Designing a minibinder against a BrnT family toxin

The binder covers a patch of the BrnT family toxin made of beta strands, a neighbouring helix and the loops beside them. The strands offer largely hydrophobic side chains, and charged residues line the edges. The structures and binding changes described here come from computation, and none has been observed in an experiment.

Target sequence: MIKLIIKRIIWLEEFIEKIYLKHNVKQKEVYEILFGNTLYRFVEKGHRKNENIFVGLGKTPNERYLIVFFVYKKDGSVLVISARDMTKKEKKHYDNEK

Starting binder, 89 residues: MKSDEKVSKDEVADMIENGEDISEVIDALERFLKYSDKKERKELISRLVKALKKRGIKVSKSAFEKQLENGLLAHFVEALLYTLAKKNI

Modelled complex:
Amino acid sequence: MIKLIIKRIIWLEEFIEKIYLKHNVKQKEVYEILFGNTLYRFVEKGHRKNENIFVGLGKTPNERYLIVFFVYKKDGSVLVISARDMTKKEKKHYDNEK
Amino acid sequence: MKSDEKVSKDEVADMIENGEDISEVIDALERFLKYSDKKERKELISRLVKALKKRGIKVSKSAFEKQLENGLLAHFVEALLYTLAKKNI
Repeated sequence: MIKLIIKRIIWLEEFIEKIYLKHNVKQKEVYEILFGNTLYRFVEKGHRKNENIFVGLGKTPNERYLIVFFVYKKDGSVLVISARDMTKKEKKHYDNEK
Repeated sequence: MKSDEKVSKDEVADMIENGEDISEVIDALERFLKYSDKKERKELISRLVKALKKRGIKVSKSAFEKQLENGLLAHFVEALLYTLAKKNI
């Protein structure tokens, strides 16, 4: 089980807008996932040194199943790239692992 | 709103090589993945390796194949392109 210590979240305004307009996900819901009981999965090494790409799967307090895509930096910073509702397959996988 | 027409692997690769807007690249990639078969997806991955290498991003073919299998290819490419473009974050 992967554990990440997230010290802060870096937001670009364009990602906040994109995630809301494209996926109807609010910035607050991303915080609820990343600081909740999150299942982290390593995706791949990042392009830049000391950065890795992860997904975080979780449920909001209102029972919304979300997957958050982010870059995890060595200093504990997270750059959120995107977030969306889980697919049915992802939801099944998440429910089986939790 | 986006057109739902099929996009070719060459079109996606060319957009990456030319440094086109990342949101447009990802939308095109998502449309390609929506309508492509298994053979076309393997061909795309070969083109992704080459296109991204020209932009200075070295990622193995197997890494892309893994993310395709996991349904995460578009998001993986998105993360790579944004970290390339946004060097100060």

At the start, the binder's fifth helix lies across the target's Phe69, Ile53 and Ile81. Its second helix faces the target's Lys22, and its C-terminal tail reaches the target's Leu12, Arg48 and Lys73. Each trial edits the template, meaning the best design so far, and is compared with it. Edited positions always belong to the binder.

Trial 1. What does Q67W/L72E/H75Y do? Gln67 rests against the target's Val43 and hydrogen bonds to its backbone. Leu72 and His75 both touch the target's Phe69, and His75 hydrogen bonds to its Arg84. Result: The combination is predicted to weaken binding greatly and is dropped. No reliable pose emerges. A charge beside an aromatic ring and two bulkier side chains could each be costly, but their effects cannot be separated.

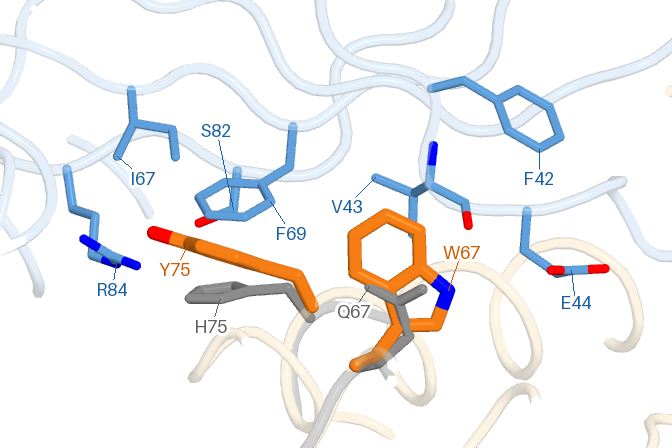
H75Y and Q67W laid onto the template's pose, with old side chains gray, new ones orange and target residues, including Val43, Phe69 and Arg84, blue. Only one of the repeated predictions is pictured each time, with dashes for its possible hydrogen bonds; the text follows the consensus of the predictions, so the two can differ.

Trial 2. How does E30Q/L72F/E78R fare? Glu30 and Glu78 form salt bridges with the target's Lys22 and Lys18, respectively. Glu78 also touches the target's Ile81, and Leu72 its Phe69. Result: These edits are predicted to diminish binding sharply, and the template stays. The binder cannot be placed with confidence. Removing one acid and turning another into a base plausibly suits the lysines poorly, and Phe72 cannot be judged separately.

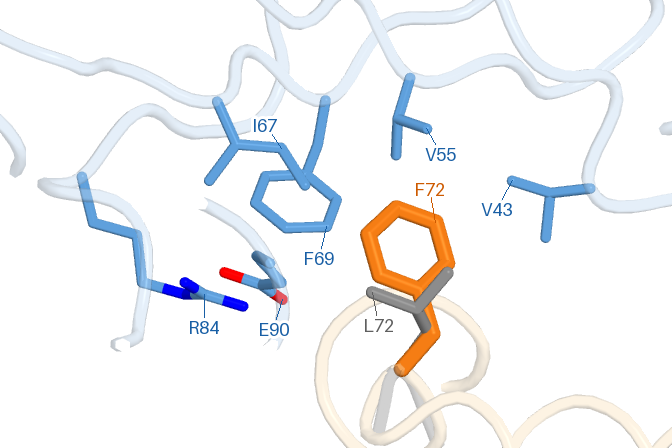
L72F laid onto the template's pose, near the target's Val43, Val55, Ile67 and Phe69.

Trial 3. What follows from E30D/I57K/L84F? Glu30 pairs with the target's Lys22, while Ile57 and Leu84 lie against its His47. Result: The set is predicted to weaken binding severely and is discarded. The pose is too uncertain to read. A shorter acid may not reach the lysine, and new charge and bulk may disturb the fit around the histidine.

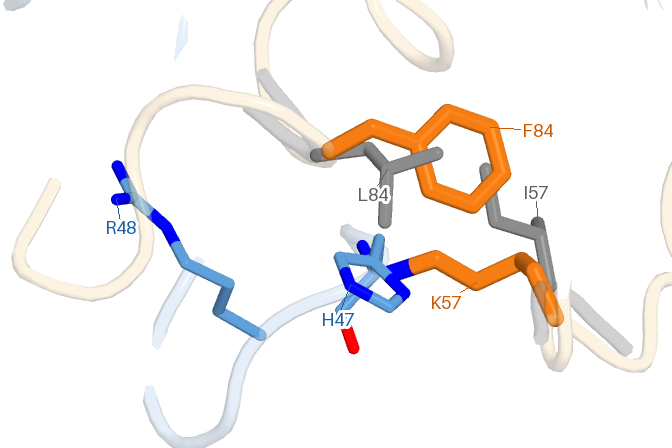
I57K and L84F laid onto the template's pose, beside the target's His47 and Arg48.

Trial 4. What happens with T83V/I89L? Thr83 leans on the target's Arg48. Ile89 contacts the target's Leu12 and Leu79, and its backbone hydrogen bonds to Arg48 and Lys73 there. Result: Though chemically modest, the pair is predicted to diminish binding greatly and is not kept. The binder shifts, taking Val83 to the target's Phe15 and Leu89 to its Lys22, Phe69, Ile81 and Ser82. Glu30 of the binder loses its salt bridge. One or both original residues may help hold the binder in register.

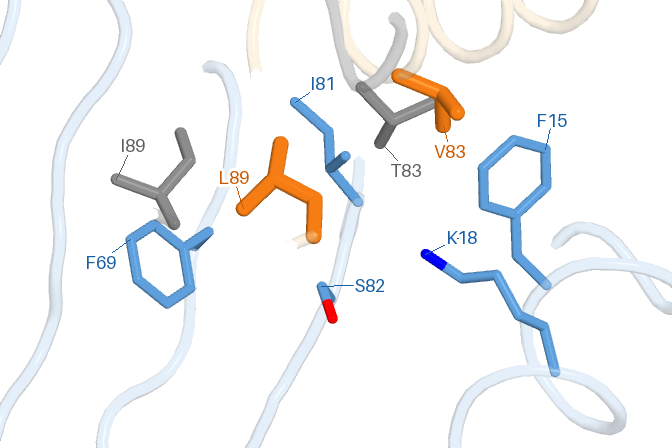
I89L and T83V, with the old binder laid onto the new pose, near the target's Phe15, Phe69 and Ile81.

Trial 5. What about G56N/E69Q/I89L? Gly56 has no lasting target contact, the binder's Glu69 only grazes the target's Lys89, and Ile89 holds the tail as before. Result: This trio is predicted to weaken binding substantially, so it is set aside. Asn56 brushes the target's His47, and Gln69 makes no stable contact. Leu89 keeps its hydrophobic partners but loses the backbone bond to the target's Arg48, which the binder's Thr83 also leaves. A looser grip on that arginine may contribute, as may replacing a flexible loop glycine.

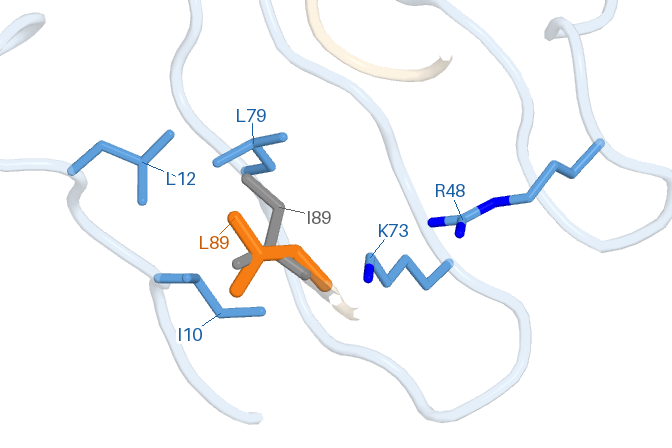
I89L among the target's Ile10, Leu12, Arg48, Lys73 and Leu79.

Trial 6. What is the effect of Y82F/K87P? Tyr82 sits against the target's Phe15, and the backbone of Lys87 hydrogen bonds to its Arg48. Result: The pair is predicted to strengthen binding and becomes the template. Phe82 now touches the target's Leu12, Leu79 and Ile81 as well as Phe15, while Pro87 preserves the backbone bond. Without its hydroxyl, the ring probably settles more easily among nonpolar groups, and proline may stiffen the tail. Neither edit is tested alone.

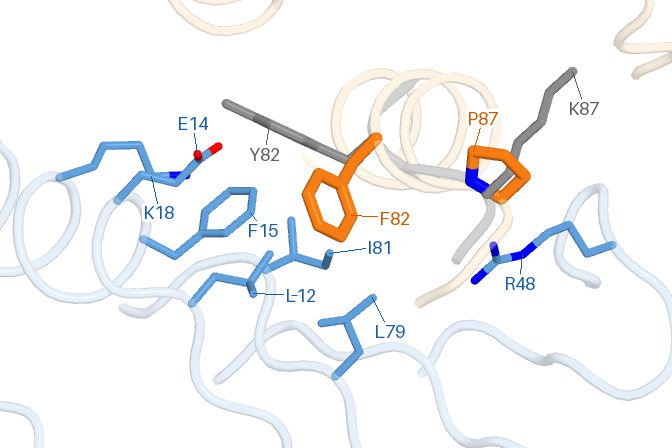
Y82F and K87P with the target's Leu12, Phe15, Arg48, Leu79 and Ile81.

Trial 7. Does S23M change anything? Ser23, on the second helix, has no regular contact with the target. Result: The edit is predicted to leave binding about the same and is not adopted. Met23 reaches the target's Phe15 and Lys18, but packing at the rim with a flexible side chain may be worth little by itself.

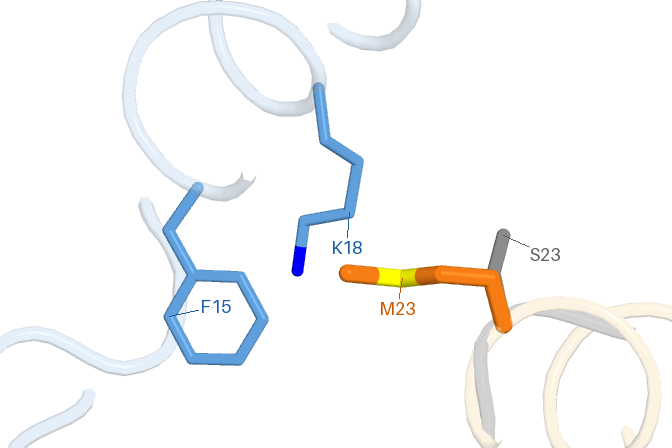
S23M beside the target's Phe15 and Lys18.

Trial 8. How does N70V/E78M turn out? Asn70 makes no sustained target contact, while Glu78 pairs with the target's Lys18 and touches its Ile81. Result: The two edits are predicted to diminish binding heavily and are rejected. Val70 remains out of contact. Met78 still meets Ile81, but the salt bridge is gone, as is the bond from the binder's His75 to the target's Arg84. Losing these polar links with nothing in return is a plausible cause, though Val70 may share the blame.

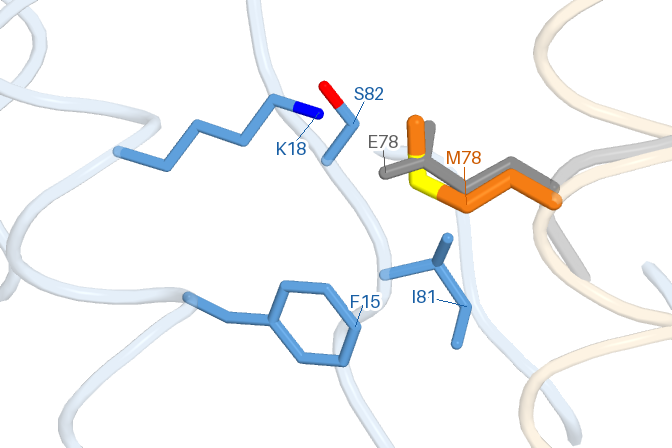
E78M near the target's Phe15, Lys18, Ile81 and Ser82.

Trial 9. What does I89Q do? Ile89 lies against the target's Leu12 and Leu79, with backbone bonds to its Arg48 and Lys73. Result: This single edit is predicted to weaken binding drastically, and Ile89 stays. No dependable pose is found. A polar amide is probably a poor partner for the leucines, which suggests that the tail needs a hydrophobic anchor.

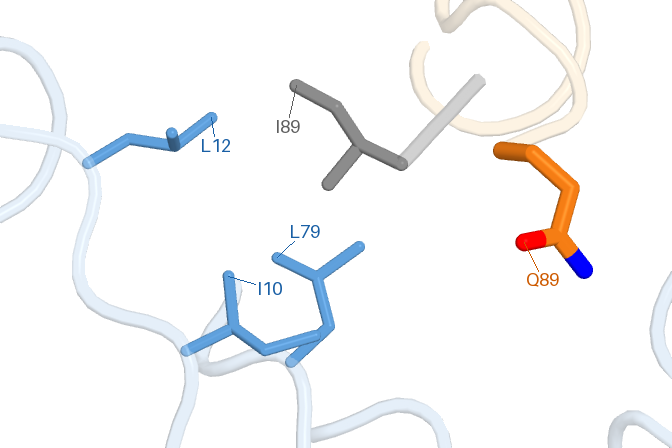
I89Q laid onto the template's pose, by the target's Ile10, Leu12 and Leu79.

Trial 10. What comes of L72Y? Leu72, early in the fifth helix, contacts the target's Phe69. Result: Tyrosine is predicted to boost binding, and it is carried forward. Its ring spreads over the target's Val43, Val55, Ile67 and Phe69, apparently covering hydrophobic surface that leucine leaves open. Phenylalanine appears here only alongside other edits, in trial 2, so the hydroxyl's share is unknown.

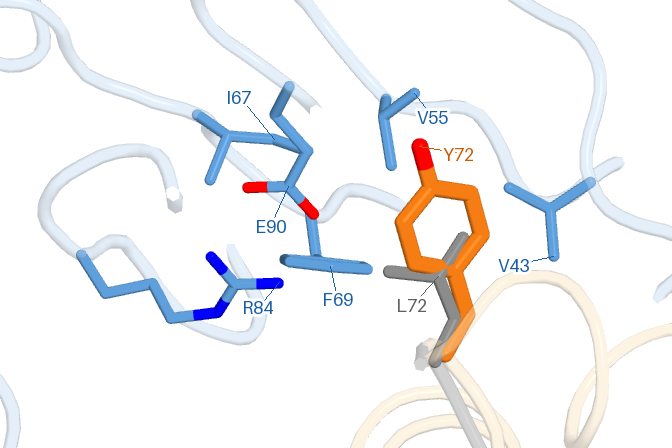
L72Y with the target's Val43, Val55, Ile67 and Phe69.

Trial 11. How does S23M/E24V compare? Ser23 now just brushes the target's Lys18, and Glu24 has no consistent partner on the target. Result: The pair is predicted to make little difference to binding, and the template stands. Met23 lies along Lys18, Val24 stays clear of the target, and the binder's Asp27 loses its salt bridge to the target's Lys22. A small gain and a small loss may cancel.

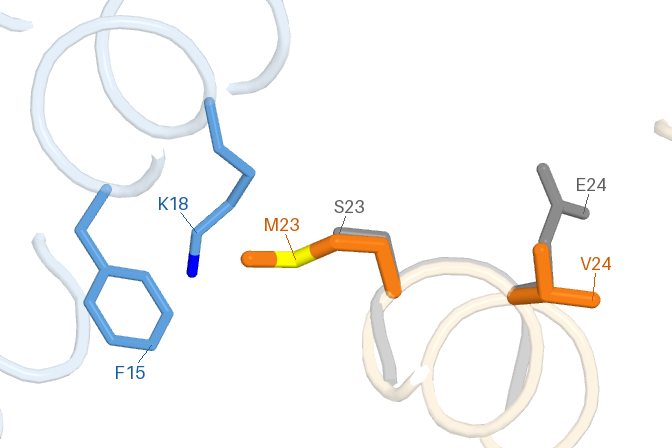
S23M and E24V near the target's Phe15 and Lys18.

Trial 12. Does S3E matter? Ser3 lies in a loop near the binder's N terminus, without steady contact with the target. Result: Binding is predicted to stay essentially unchanged, and the edit is left out. Glu3 finds no partner either, so its charge is presumably too distant to count.

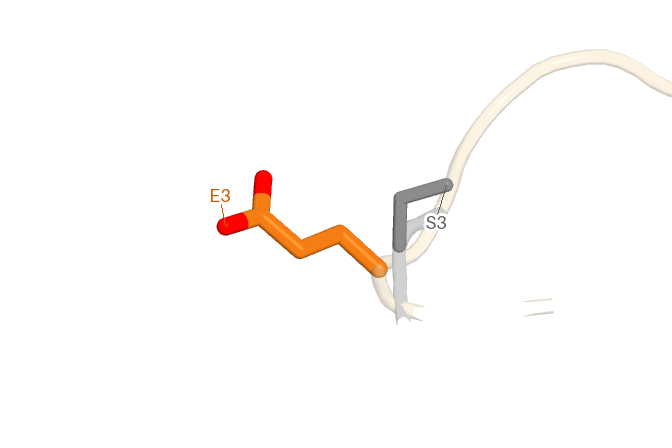
S3E, with no target residue close enough to be drawn.

Trial 13. What happens with T83Q/L84A? Thr83 hydrogen bonds to the target's His47 and holds its Arg48 through packing and a backbone bond. Leu84 also rests on His47. Result: The edits are predicted to have little net effect on binding and are not retained. Gln83 reaches the target's Gly46, His47 and Val71, bonds to the backbone of His47 and Glu51, and keeps the backbone link to Arg48. Ala84 scarcely reaches His47. The longer glutamine may make up for the trimmed leucine.

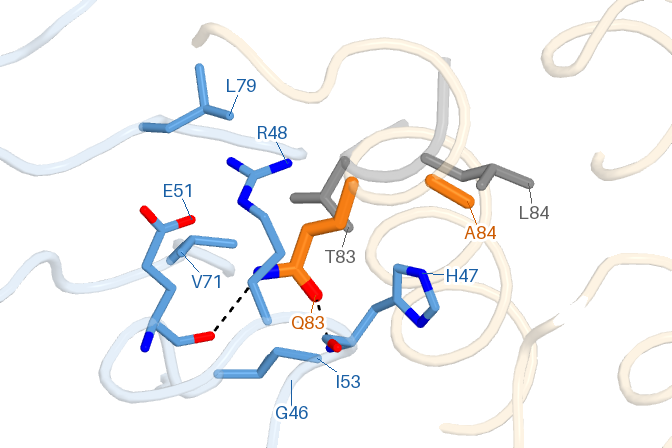
T83Q and L84A by the target's Gly46, His47, Arg48, Glu51 and Val71.

Trial 14. What does F76L/E78M/L84A bring? On the target, Phe76 covers Glu44 and Ile53, Glu78 engages Lys18 and Ile81, and Leu84 meets His47. Result: Together they are predicted to diminish binding, and all are dropped. Leu76 no longer reaches Ile53, while Ala84 still touches His47. Met78 contacts the target's Phe15 and Ile81 but gives up the salt bridge. The binder's His75 again loses the target's Arg84, and its Phe82 leaves Ile81. Thinner packing and lost polar links could both contribute.

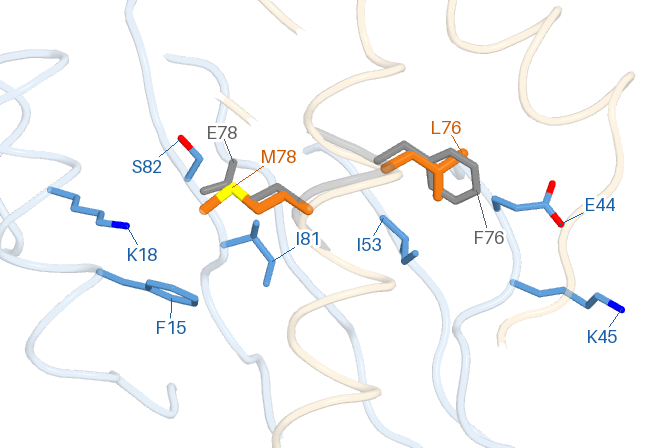
E78M and F76L near the target's Phe15, Lys18, Glu44, Ile53 and Ile81.

Trial 15. What is the effect of E78V alone? Glu78 makes the salt bridge to the target's Lys18 and lies against its Ile81. Result: Valine is predicted to weaken binding greatly and is discarded. It touches the target's Phe15 and Ile81, and the binder's Asp27 takes over Lys18. However, the binder's His75 and Lys86 lose their hydrogen bonds to the target's Arg84 and Arg48. A short, branched residue that favors helices poorly may unsettle this stretch.

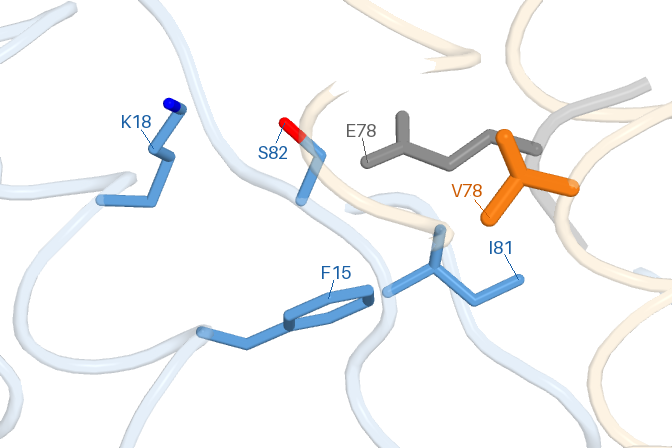
E78V among the target's Phe15, Lys18, Ile81 and Ser82.

Trial 16. How does S23M/H75P/E78M fare? Ser23 grazes the target's Lys18, His75 touches its Phe69 and bonds to its Arg84, and Glu78 engages its Lys18 and Ile81. Result: The combination is predicted to strengthen binding and becomes the template. On the target, Met23 now covers Glu14, Phe15 and Lys18, Met78 meets Phe15 and Ile81, and Pro75 keeps Phe69 without the bond to Arg84. The binder's Glu30 picks up Lys18, and its Phe82 trades the target's Leu12 for Arg48 and Val71. The methionines may form a joint patch around Phe15, while proline, often tolerated near the start of a helix, may adjust the fit. Since Met23 alone changes little and Met78 appears earlier only in poorer designs, the benefit seems to depend on context.

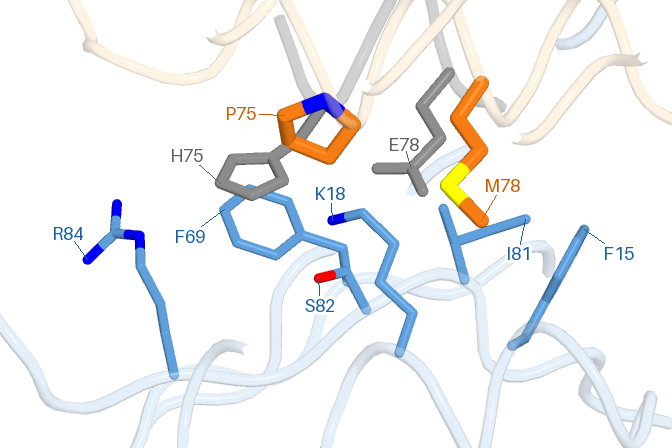
H75P and E78M with the target's Phe15, Lys18, Phe69, Ile81 and Arg84.

Trial 17. What does I57T do? Ile57, in a binder loop, presses against the target's His47. Result: The edit is predicted to diminish binding sharply, so Ile57 remains. Thr57 hardly touches the histidine and the pose moves, with the binder's Phe82 leaving the target's Arg48, Val71 and Leu79 for Leu12. The larger, nonpolar isoleucine probably braces this side of the interface.

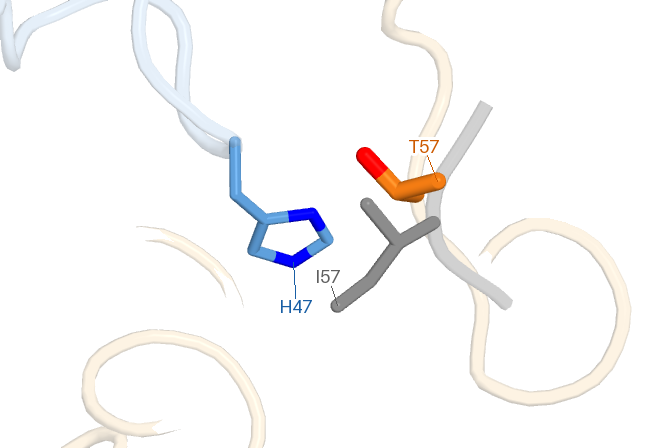
I57T next to the target's His47.

Trial 18. What follows from A79G? Ala79, within the fifth helix, fits against the target's Ile53 and Ile81. Result: Removing its methyl group is predicted to weaken binding greatly, and the edit is dropped. Gly79 only skims Ile81. The binder's Phe82 loses the target's Arg48 and Val71, and its Thr83 loses His47. Glycine likely both leaves a cavity and loosens the helix.

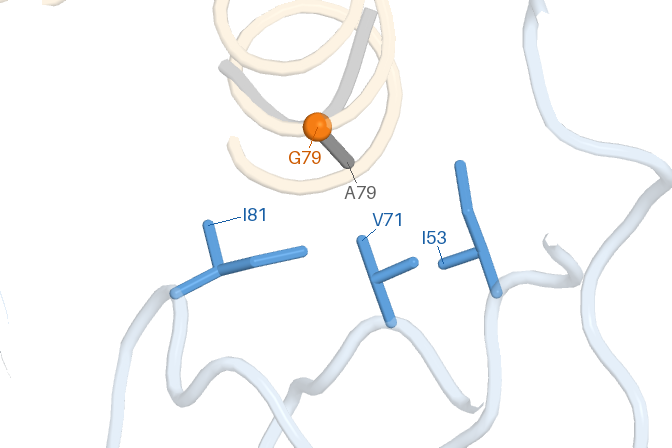
A79G facing the target's Ile53, Val71 and Ile81.

Trial 19. How does I89M turn out? Ile89 now touches the target's Ile10 and Leu12, with backbone bonds to its Arg48 and Lys73. Result: Methionine is predicted to diminish binding and is not kept. It preserves those bonds and the Leu12 contact but misses Ile10, and the binder's Phe82 loses the target's Val71. Isoleucine's compact, branched shape seems to matter along with its hydrophobicity.

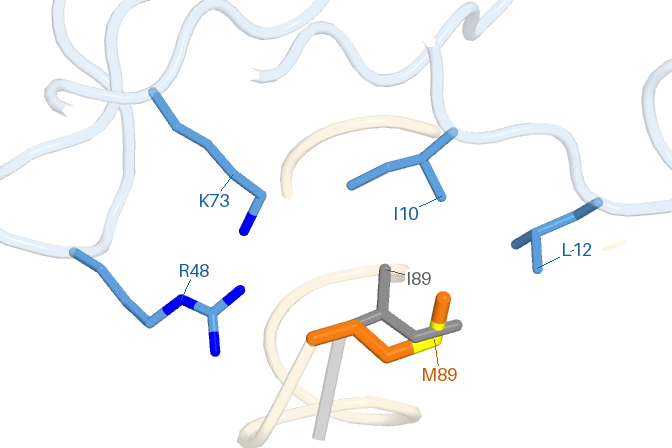
I89M with the target's Ile10, Leu12, Arg48 and Lys73.

The best design is the template from trial 16, carrying S23M/L72Y/H75P/E78M/Y82F/K87P. It is predicted to bind far more strongly than the starting design, and its interface is modelled with confidence.

Final binder: MKSDEKVSKDEVADMIENGEDIMEVIDALERFLKYSDKKERKELISRLVKALKKRGIKVSKSAFEKQLENGYLAPFVMALLFTLAKPNI

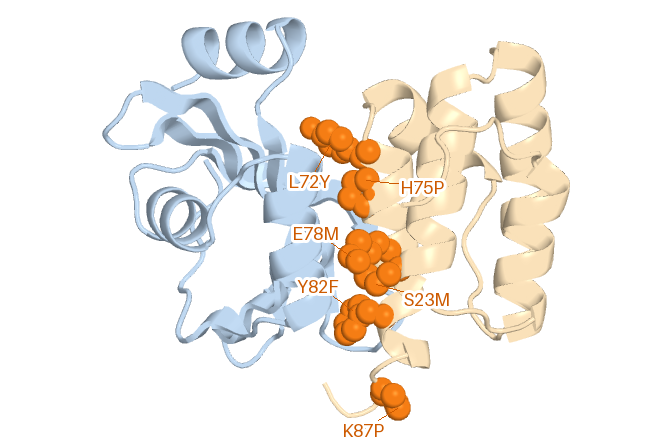
The whole final complex, with the target pale blue, the binder pale orange and the side chains that differ from the start as orange spheres.

For this target, the predictions favor a closely fitted hydrophobic face on the binder's fifth helix. Tyr72 covers the target's Val43, Val55, Ile67 and Phe69, and in the final model also hydrogen bonds to its Arg41. Phe76 and the small Ala79 sit over the target's Ile53, and Phe82 meets its Arg48, Val71 and Leu79. Met23 and Met78 around the target's Phe15 are favored as a set with Pro75.

At the edges, the predictions favor Ile57 against the target's His47, Ile89 against its Ile10 and Leu12, and a tail whose backbone bonds to its Arg48 and Lys73. Acidic Glu30 complements the target's Lys18 and Lys22. The binder's Asp21 remains near the target's like-charged Glu14, with untested consequences.

The predictions argue against polar replacements at binder positions 57 and 89, against even methionine at 89, and against glycine at 79 or valine at 78. They also discourage giving up Glu78 without supporting changes nearby. Extra contacts at the rim, by themselves, bring little predicted gain.